User: A methionine on one of the target's helices offers a greasy patch amid charged side chains. The target is a bacterial ferrous iron transporter FeoA-like domain-containing protein, and the design is a 94-residue minibinder.

Target sequence: MVRTTVSLSELPEGSTATIRDIDSLSPTSQRLLDMGFVPGTSIRAVKKAPMGDPTTFEIRGYQVGLRRSESSLIDVEINPDDR

Starting binder: RPPFTDAELDRAAREAFADVPGADEASRRLLKPPIAFAVDRFAAERKTPDAESTLEVIQRLPGGVEVLSTIVVSSRGGDVSLSVVPRVLKPPAQ

Predicted structure:
Amino acid sequence: MVRTTVSLSELPEGSTATIRDIDSLSPTSQRLLDMGFVPGTSIRAVKKAPMGDPTTFEIRGYQVGLRRSESSLIDVEINPDDR
Amino acid sequence: RPPFTDAELDRAAREAFADVPGADEASRRLLKPPIAFAVDRFAAERKTPDAESTLEVIQRLPGGVEVLSTIVVSSRGGDVSLSVVPRVLKPPAQ
């Protein structure tokens, strides 16, 4: 089974992925970890705003809007069975 | 100095959900990290003494309730304010 890793900022609308890594050098990263953006967690891109930011993500039973500068801190693995 | 203490952030989450149907302690706790995130984002991005930043959070609560929480962090003349306003988005029965 081949797994694709991309930035969370590039996850297509409607797609689901698993968080694999988060850039720990950014102060923003600690807040994202506190909100549940941790490795092993499932995440879904719900809606992308037409003019760019933010993108709404669903994680751990809630939805939150992240800007591209925030979502780009997170790498996800797209499950090939969940395109 | 940080504009809000941990206790002030905790109180904002609790007060926002005080009258929300289906809200429980777990639901209130889940709202606090996004509030902290919104405050930190605002502090990092503020360039002027009059600024505003908004974060929207949607939660599914017990009983099939959905709530939109609008978190607004703003400043006017350097005075920082925090507002968390819930709006119930109740889905239709399945």

How do they meet?

Reply: The binder's second helix lies across target Met35 and its neighbors, while its first strand runs beside the target strand around Gln63. All structures and outcomes here are computed rather than measured, with each effect coming from a comparison of predicted interfaces. Each variant is judged against the baseline, the best design so far.

User: Binder Ile58 rests against target Gln63 and shares a backbone hydrogen bond with it. What does Ile58→Arg do?

Reply: Predicted binding is about the same, so the baseline stays. Arginine keeps both contacts, probably because its long stem can stand in for isoleucine.

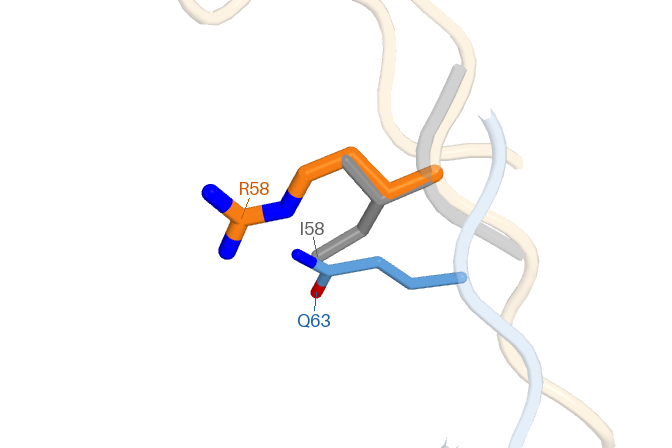
Ile58→Arg beside target Gln63, with the old side chain in gray, the new one in orange and target residues in blue. Dashes in these pictures mark polar contacts in a single prediction; the text follows the consensus of the predictions, so the two can differ.

User: Binder Phe37, on the helix, nestles among target Arg31, Leu32, Met35, Leu66 and Glu70. What about Phe37→Glu?

Reply: This variant is predicted to bind far worse and is dropped. It has no reliable placement on the target, so new contacts cannot be read. Putting a charge in place of a ring in a largely nonpolar pocket is the likely cost.

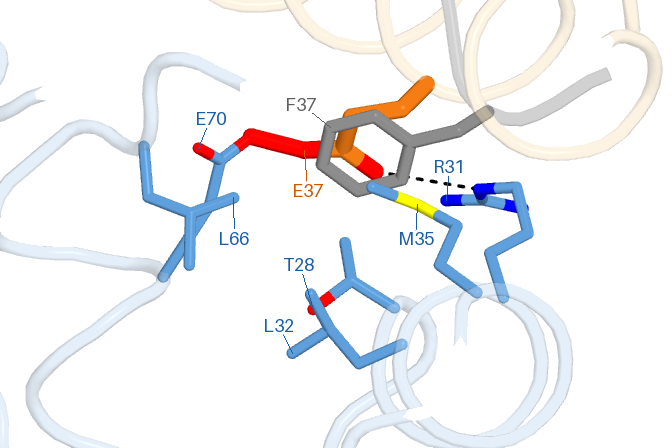
Phe37→Glu with target Thr28, Arg31, Leu32, Met35, Leu66 and Glu70.

User: One turn along, binder Arg41 forms a salt bridge with target Glu70 and lies against the like-charged Arg67. How does Arg41→Glu fare?

Reply: The swap is predicted to destabilize the complex greatly, so arginine stays. No trustworthy bound arrangement emerges. Glutamate might attract Arg67, but facing Glu70 with another acid plausibly outweighs that.

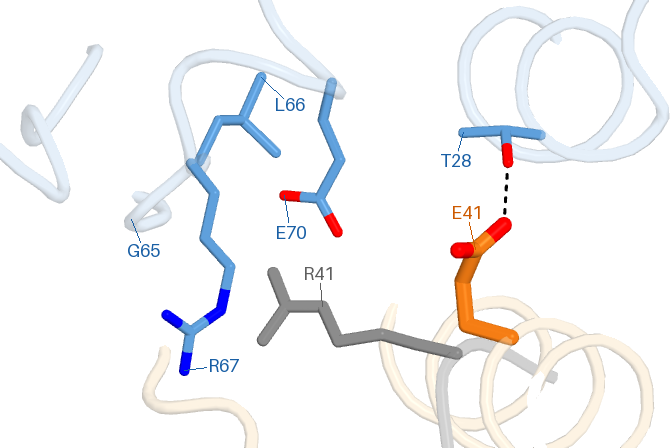
Arg41→Glu with target Thr28, Gly65, Leu66, Arg67 and Glu70.

User: In the strand, binder Gln59 only grazes target Gly61 and Tyr62. And Gln59→Gly?

Reply: It is predicted to weaken binding and is not kept. Glycine grazes the same residues, so the contacts don't explain the loss. Its flexibility may make the strand harder to hold in shape.

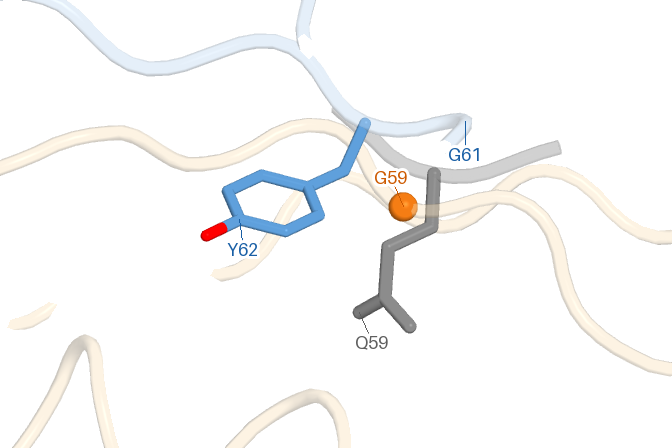
Gln59→Gly near target Gly61 and Tyr62.

User: Binder Asp40, on the helix, leans on target Arg31 and forms a salt bridge with it. What follows from Asp40→Tyr?

Reply: The complex is predicted to be about as stable, and aspartate stays. Tyrosine contacts target Pro27, Thr28 and Arg31, while the salt bridge goes, as does binder Ala36's contact with Arg31. Gains and losses may cancel.

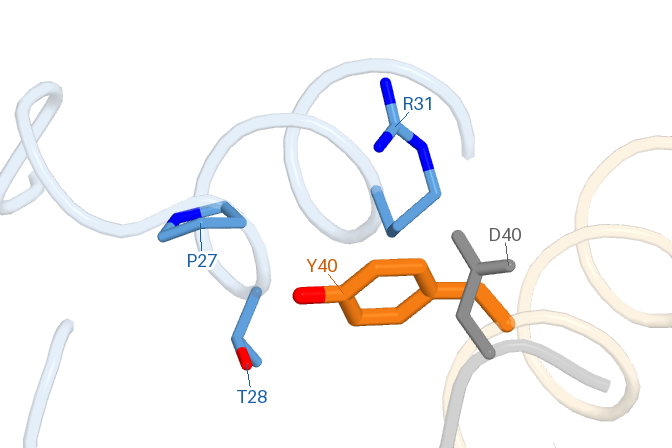
Asp40→Tyr with target Pro27, Thr28 and Arg31.

User: Binder Ile58 meets target Gln63 through both backbone and side chain. What does Ile58→Asn change?

Reply: Little changes in predicted binding, so the baseline stands. Asparagine loses the side-chain contact but keeps the backbone hydrogen bond, suggesting that the side chain contributes little.

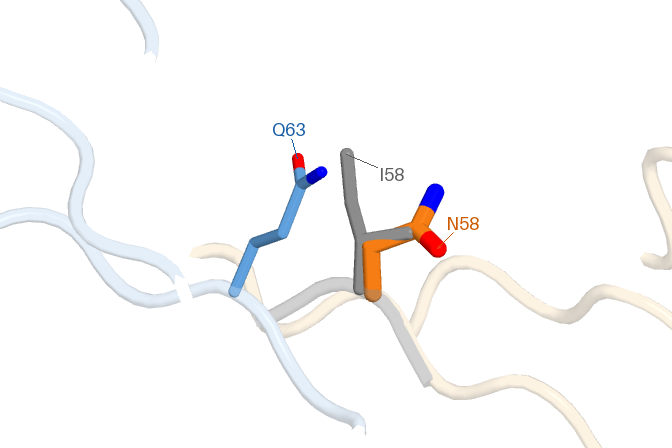
Ile58→Asn beside target Gln63.

User: Binder Ala44, farther along the helix, has no consistent contact with the target. What about Ala44→Arg?

Reply: This variant is predicted to bind better and becomes the baseline. Arginine makes a hydrogen bond to target Thr28, so the gain probably comes from reaching a polar partner too distant for alanine.

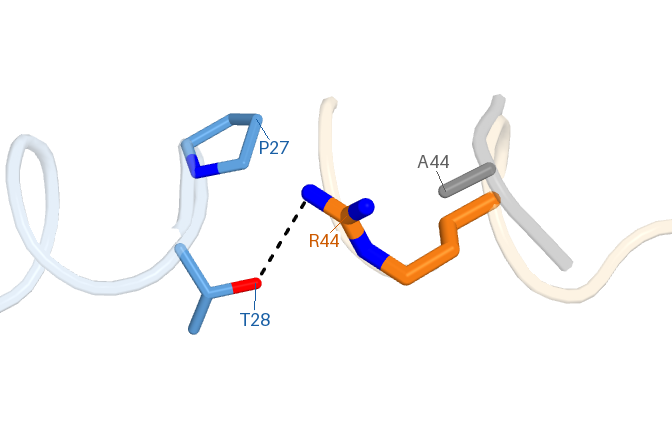
Ala44→Arg near target Pro27 and Thr28.

User: Binder Pro34, on the same helix, touches target Met35. How does Pro34→Ile compare?

Reply: The swap is predicted to strengthen binding, and it joins Arg44 in the baseline. Isoleucine contacts both Met35 and target Tyr62, although binder Pro33 loses touch with Met35. The branched side chain likely covers this hydrophobic patch more fully, and removing a proline may also suit the helix.

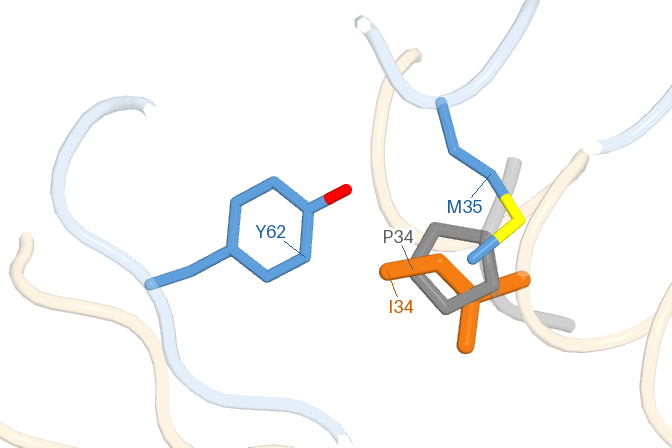
Pro34→Ile with target Met35 and Tyr62.

User: Nearby, binder Ala36 sits against target Arg31. What happens with Ala36→Tyr?

Reply: Binding is predicted to hold level, so alanine remains. Tyrosine touches the same arginine, and its extra bulk apparently finds no new partner.

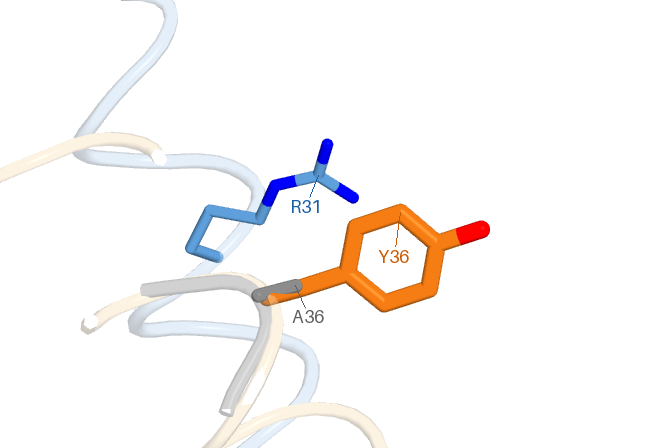
Ala36→Tyr beside target Arg31.

User: Binder Lys32, also helical, makes no lasting target contact. And Lys32→Arg?

Reply: It is predicted to bind about equally well and is not carried forward. Arginine finds no steady partner either, so this position probably lies outside the interface.

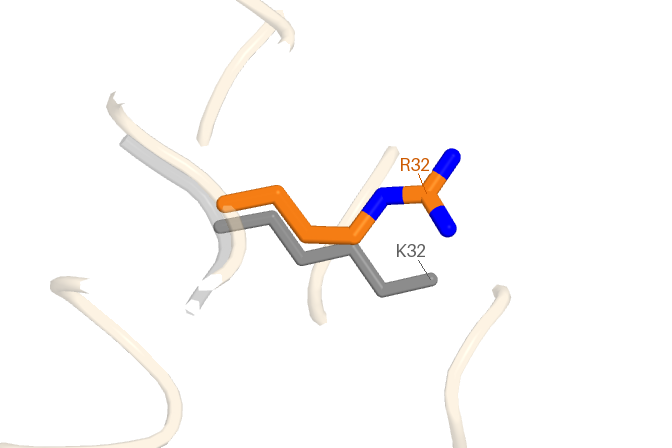
Lys32→Arg, with no target residue close enough to be drawn.

User: In the current baseline, binder Ile58 has only its backbone hydrogen bond to target Gln63. What does Ile58→Leu do?

Reply: Predicted stability is essentially unchanged, and isoleucine stays. Leucine keeps the bond and adds side-chain contact with Gln63. As with arginine and asparagine, the backbone seems to do the work.

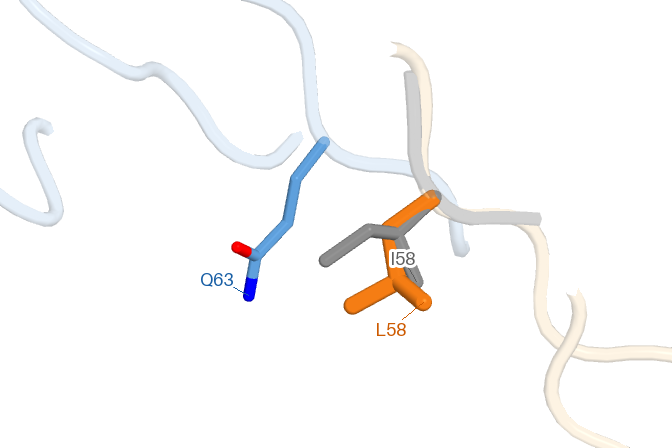
Ile58→Leu beside target Gln63.

User: On the strand, binder Arg60 forms a salt bridge with target Glu58 and touches target Gly61. What about Arg60→Thr?

Reply: No real shift in binding is predicted, so the baseline holds. Thr60 gives up the salt bridge but makes a backbone hydrogen bond with Gly61. That may compensate, or the bridge may be worth little.

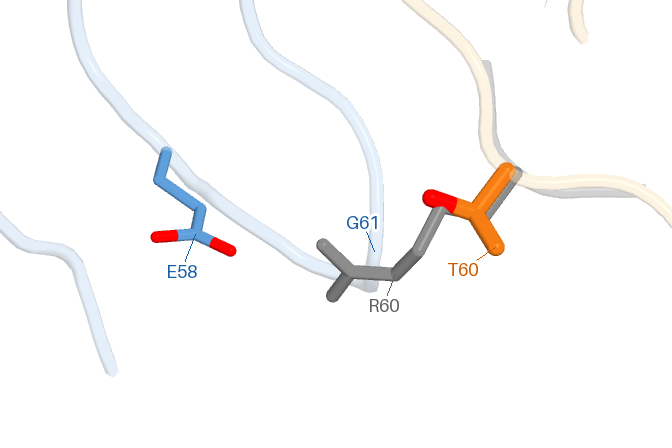
Arg60→Thr with target Glu58 and Gly61.

User: Binder Glu45, on the helix, lies against target Arg67 in a salt bridge, close to the like-charged target Glu70. How does Glu45→Trp fare?

Reply: It is predicted to destabilize the complex and is set aside. Tryptophan merely brushes target Arg67 and Ser69, and binder Arg60 loses contact with target Gly61. The charge pair with Arg67 probably matters more than relief from repulsion by Glu70.

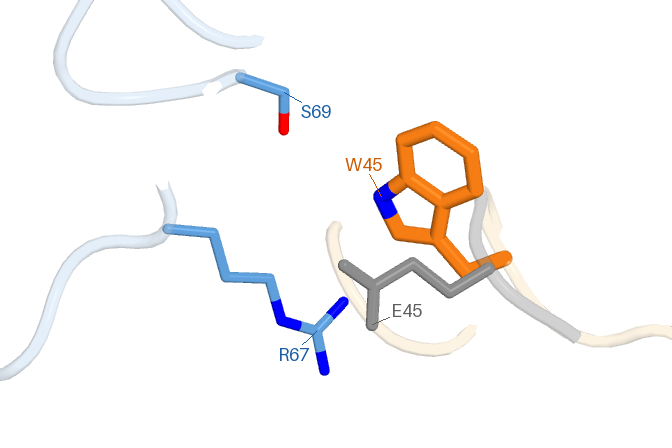
Glu45→Trp near target Arg67 and Ser69.

User: Binder Glu56, in the strand, skims target Gln63, Val64 and Gly65. What comes of Glu56→Tyr?

Reply: The variant is predicted to bind much like the baseline, which stays. Tyrosine's contact with those residues is just as faint, perhaps because the side chain points away from them.

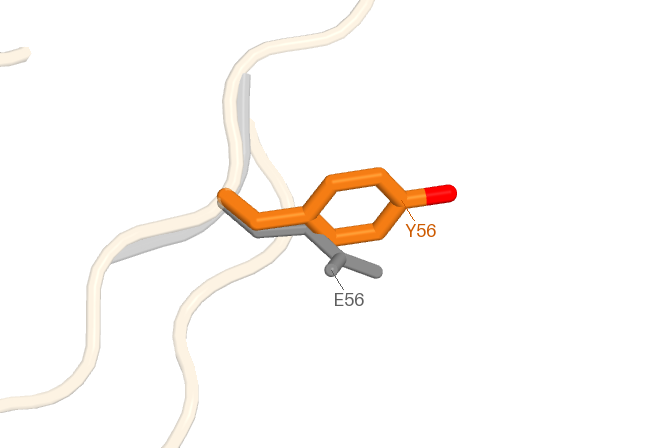
Glu56→Tyr, with no target residue near enough to be drawn.

User: Binder Arg41 now has a hydrogen bond to the backbone of target Gly65, besides its salt bridge to Glu70 and contact with Arg67. What does Arg41→Met do?

Reply: This swap is predicted to weaken binding sharply and is dropped. Methionine touches target Thr28 and Glu70 but makes neither polar link, and binder Arg44 loses the salt bridge it has with Glu70 in the baseline. Length alone seems a poor substitute for a charged tip that donates hydrogen bonds.

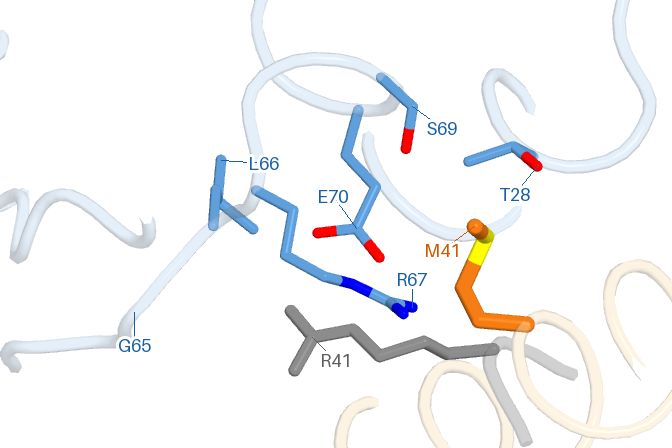
Arg41→Met with target Thr28, Gly65, Leu66, Arg67, Ser69 and Glu70.

User: Binder Leu55, in the strand, rests on target Val64. And Leu55→Val?

Reply: Predicted binding hardly moves, so leucine remains. The shorter valine only just reaches Val64, which suggests that close contact here is dispensable.

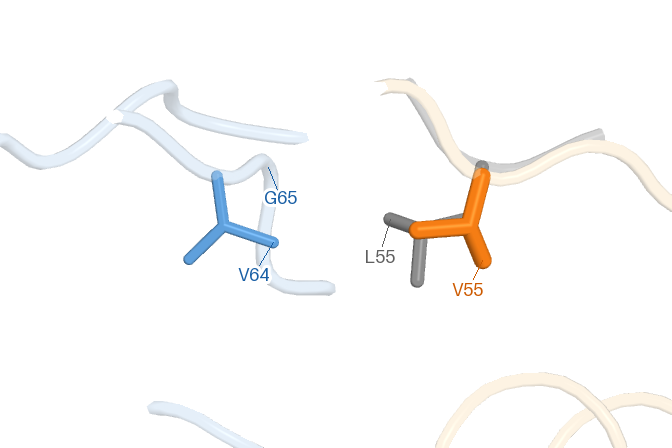
Leu55→Val near target Val64 and Gly65.

User: What about Arg41→Val, replacing the binder arginine that engages target Gly65, Arg67 and Glu70?

Reply: It is predicted to bind worse, and the baseline stays. Valine simply touches Glu70. Binder Glu45 gains a hydrogen bond to target Ser69, but binder Arg44 loses its bridge to Glu70, and binder Arg60 its contact with target Gly61. Losing arginine's polar links is again the likely cause, though the contacts don't settle why valine costs less than methionine.

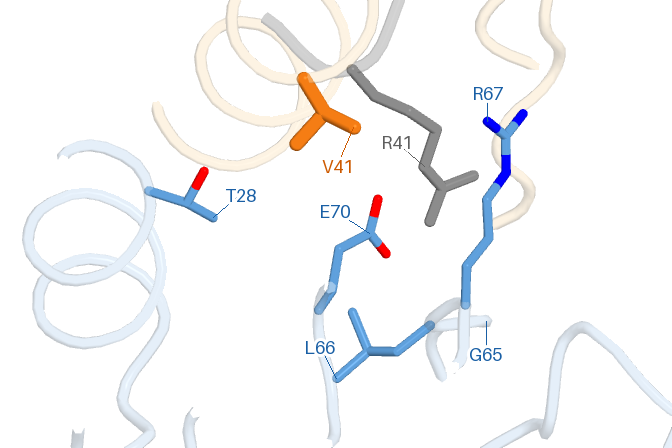
Arg41→Val with target Thr28, Gly65, Leu66, Arg67 and Glu70.

User: Which design is best overall?

Reply: The one carrying Ala44→Arg and Pro34→Ile. It is predicted to bind far better than the starting design, with a confidently modelled interface.

Final binder: RPPFTDAELDRAAREAFADVPGADEASRRLLKPIIAFAVDRFARERKTPDAESTLEVIQRLPGGVEVLSTIVVSSRGGDVSLSVVPRVLKPPAQ

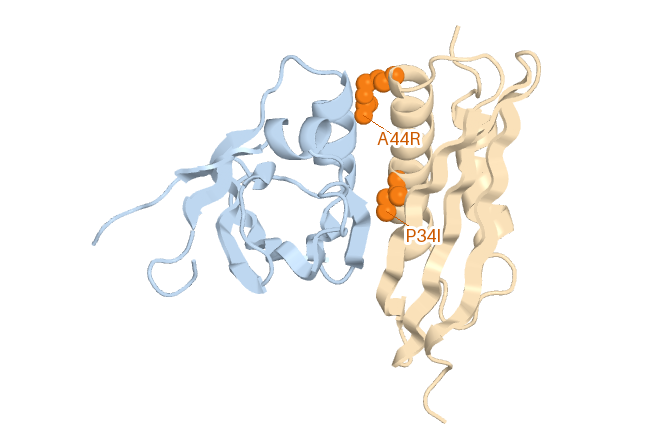
The whole final complex, with the target in pale blue, the binder in pale orange and binder Ile34 and Arg44 as orange spheres.

User: What does this target want from a binder?

Reply: The predictions favor a helix with hydrophobic contacts next to charged ones. Binder Phe37 supplies a large nonpolar ring among target Leu32, Met35 and Leu66, while a branched hydrophobic residue at binder position 34 spans target Met35 and Tyr62. Arginine is favored at binder position 41, reaching target Glu70 and the Gly65 backbone, and at position 44, reaching target Thr28 and Glu70. An acid at binder position 45 complements target Arg67.

The binder's strand appears to rely mainly on backbone pairing. Its positions 55, 56, 58 and 60 accept the swaps tried without predicted gain, as do helix positions 32, 36 and 40. On the binder, the predictions argue against an acid at 37, an acidic or nonpolar replacement at 41, a bulky aromatic at 45 and glycine at 59.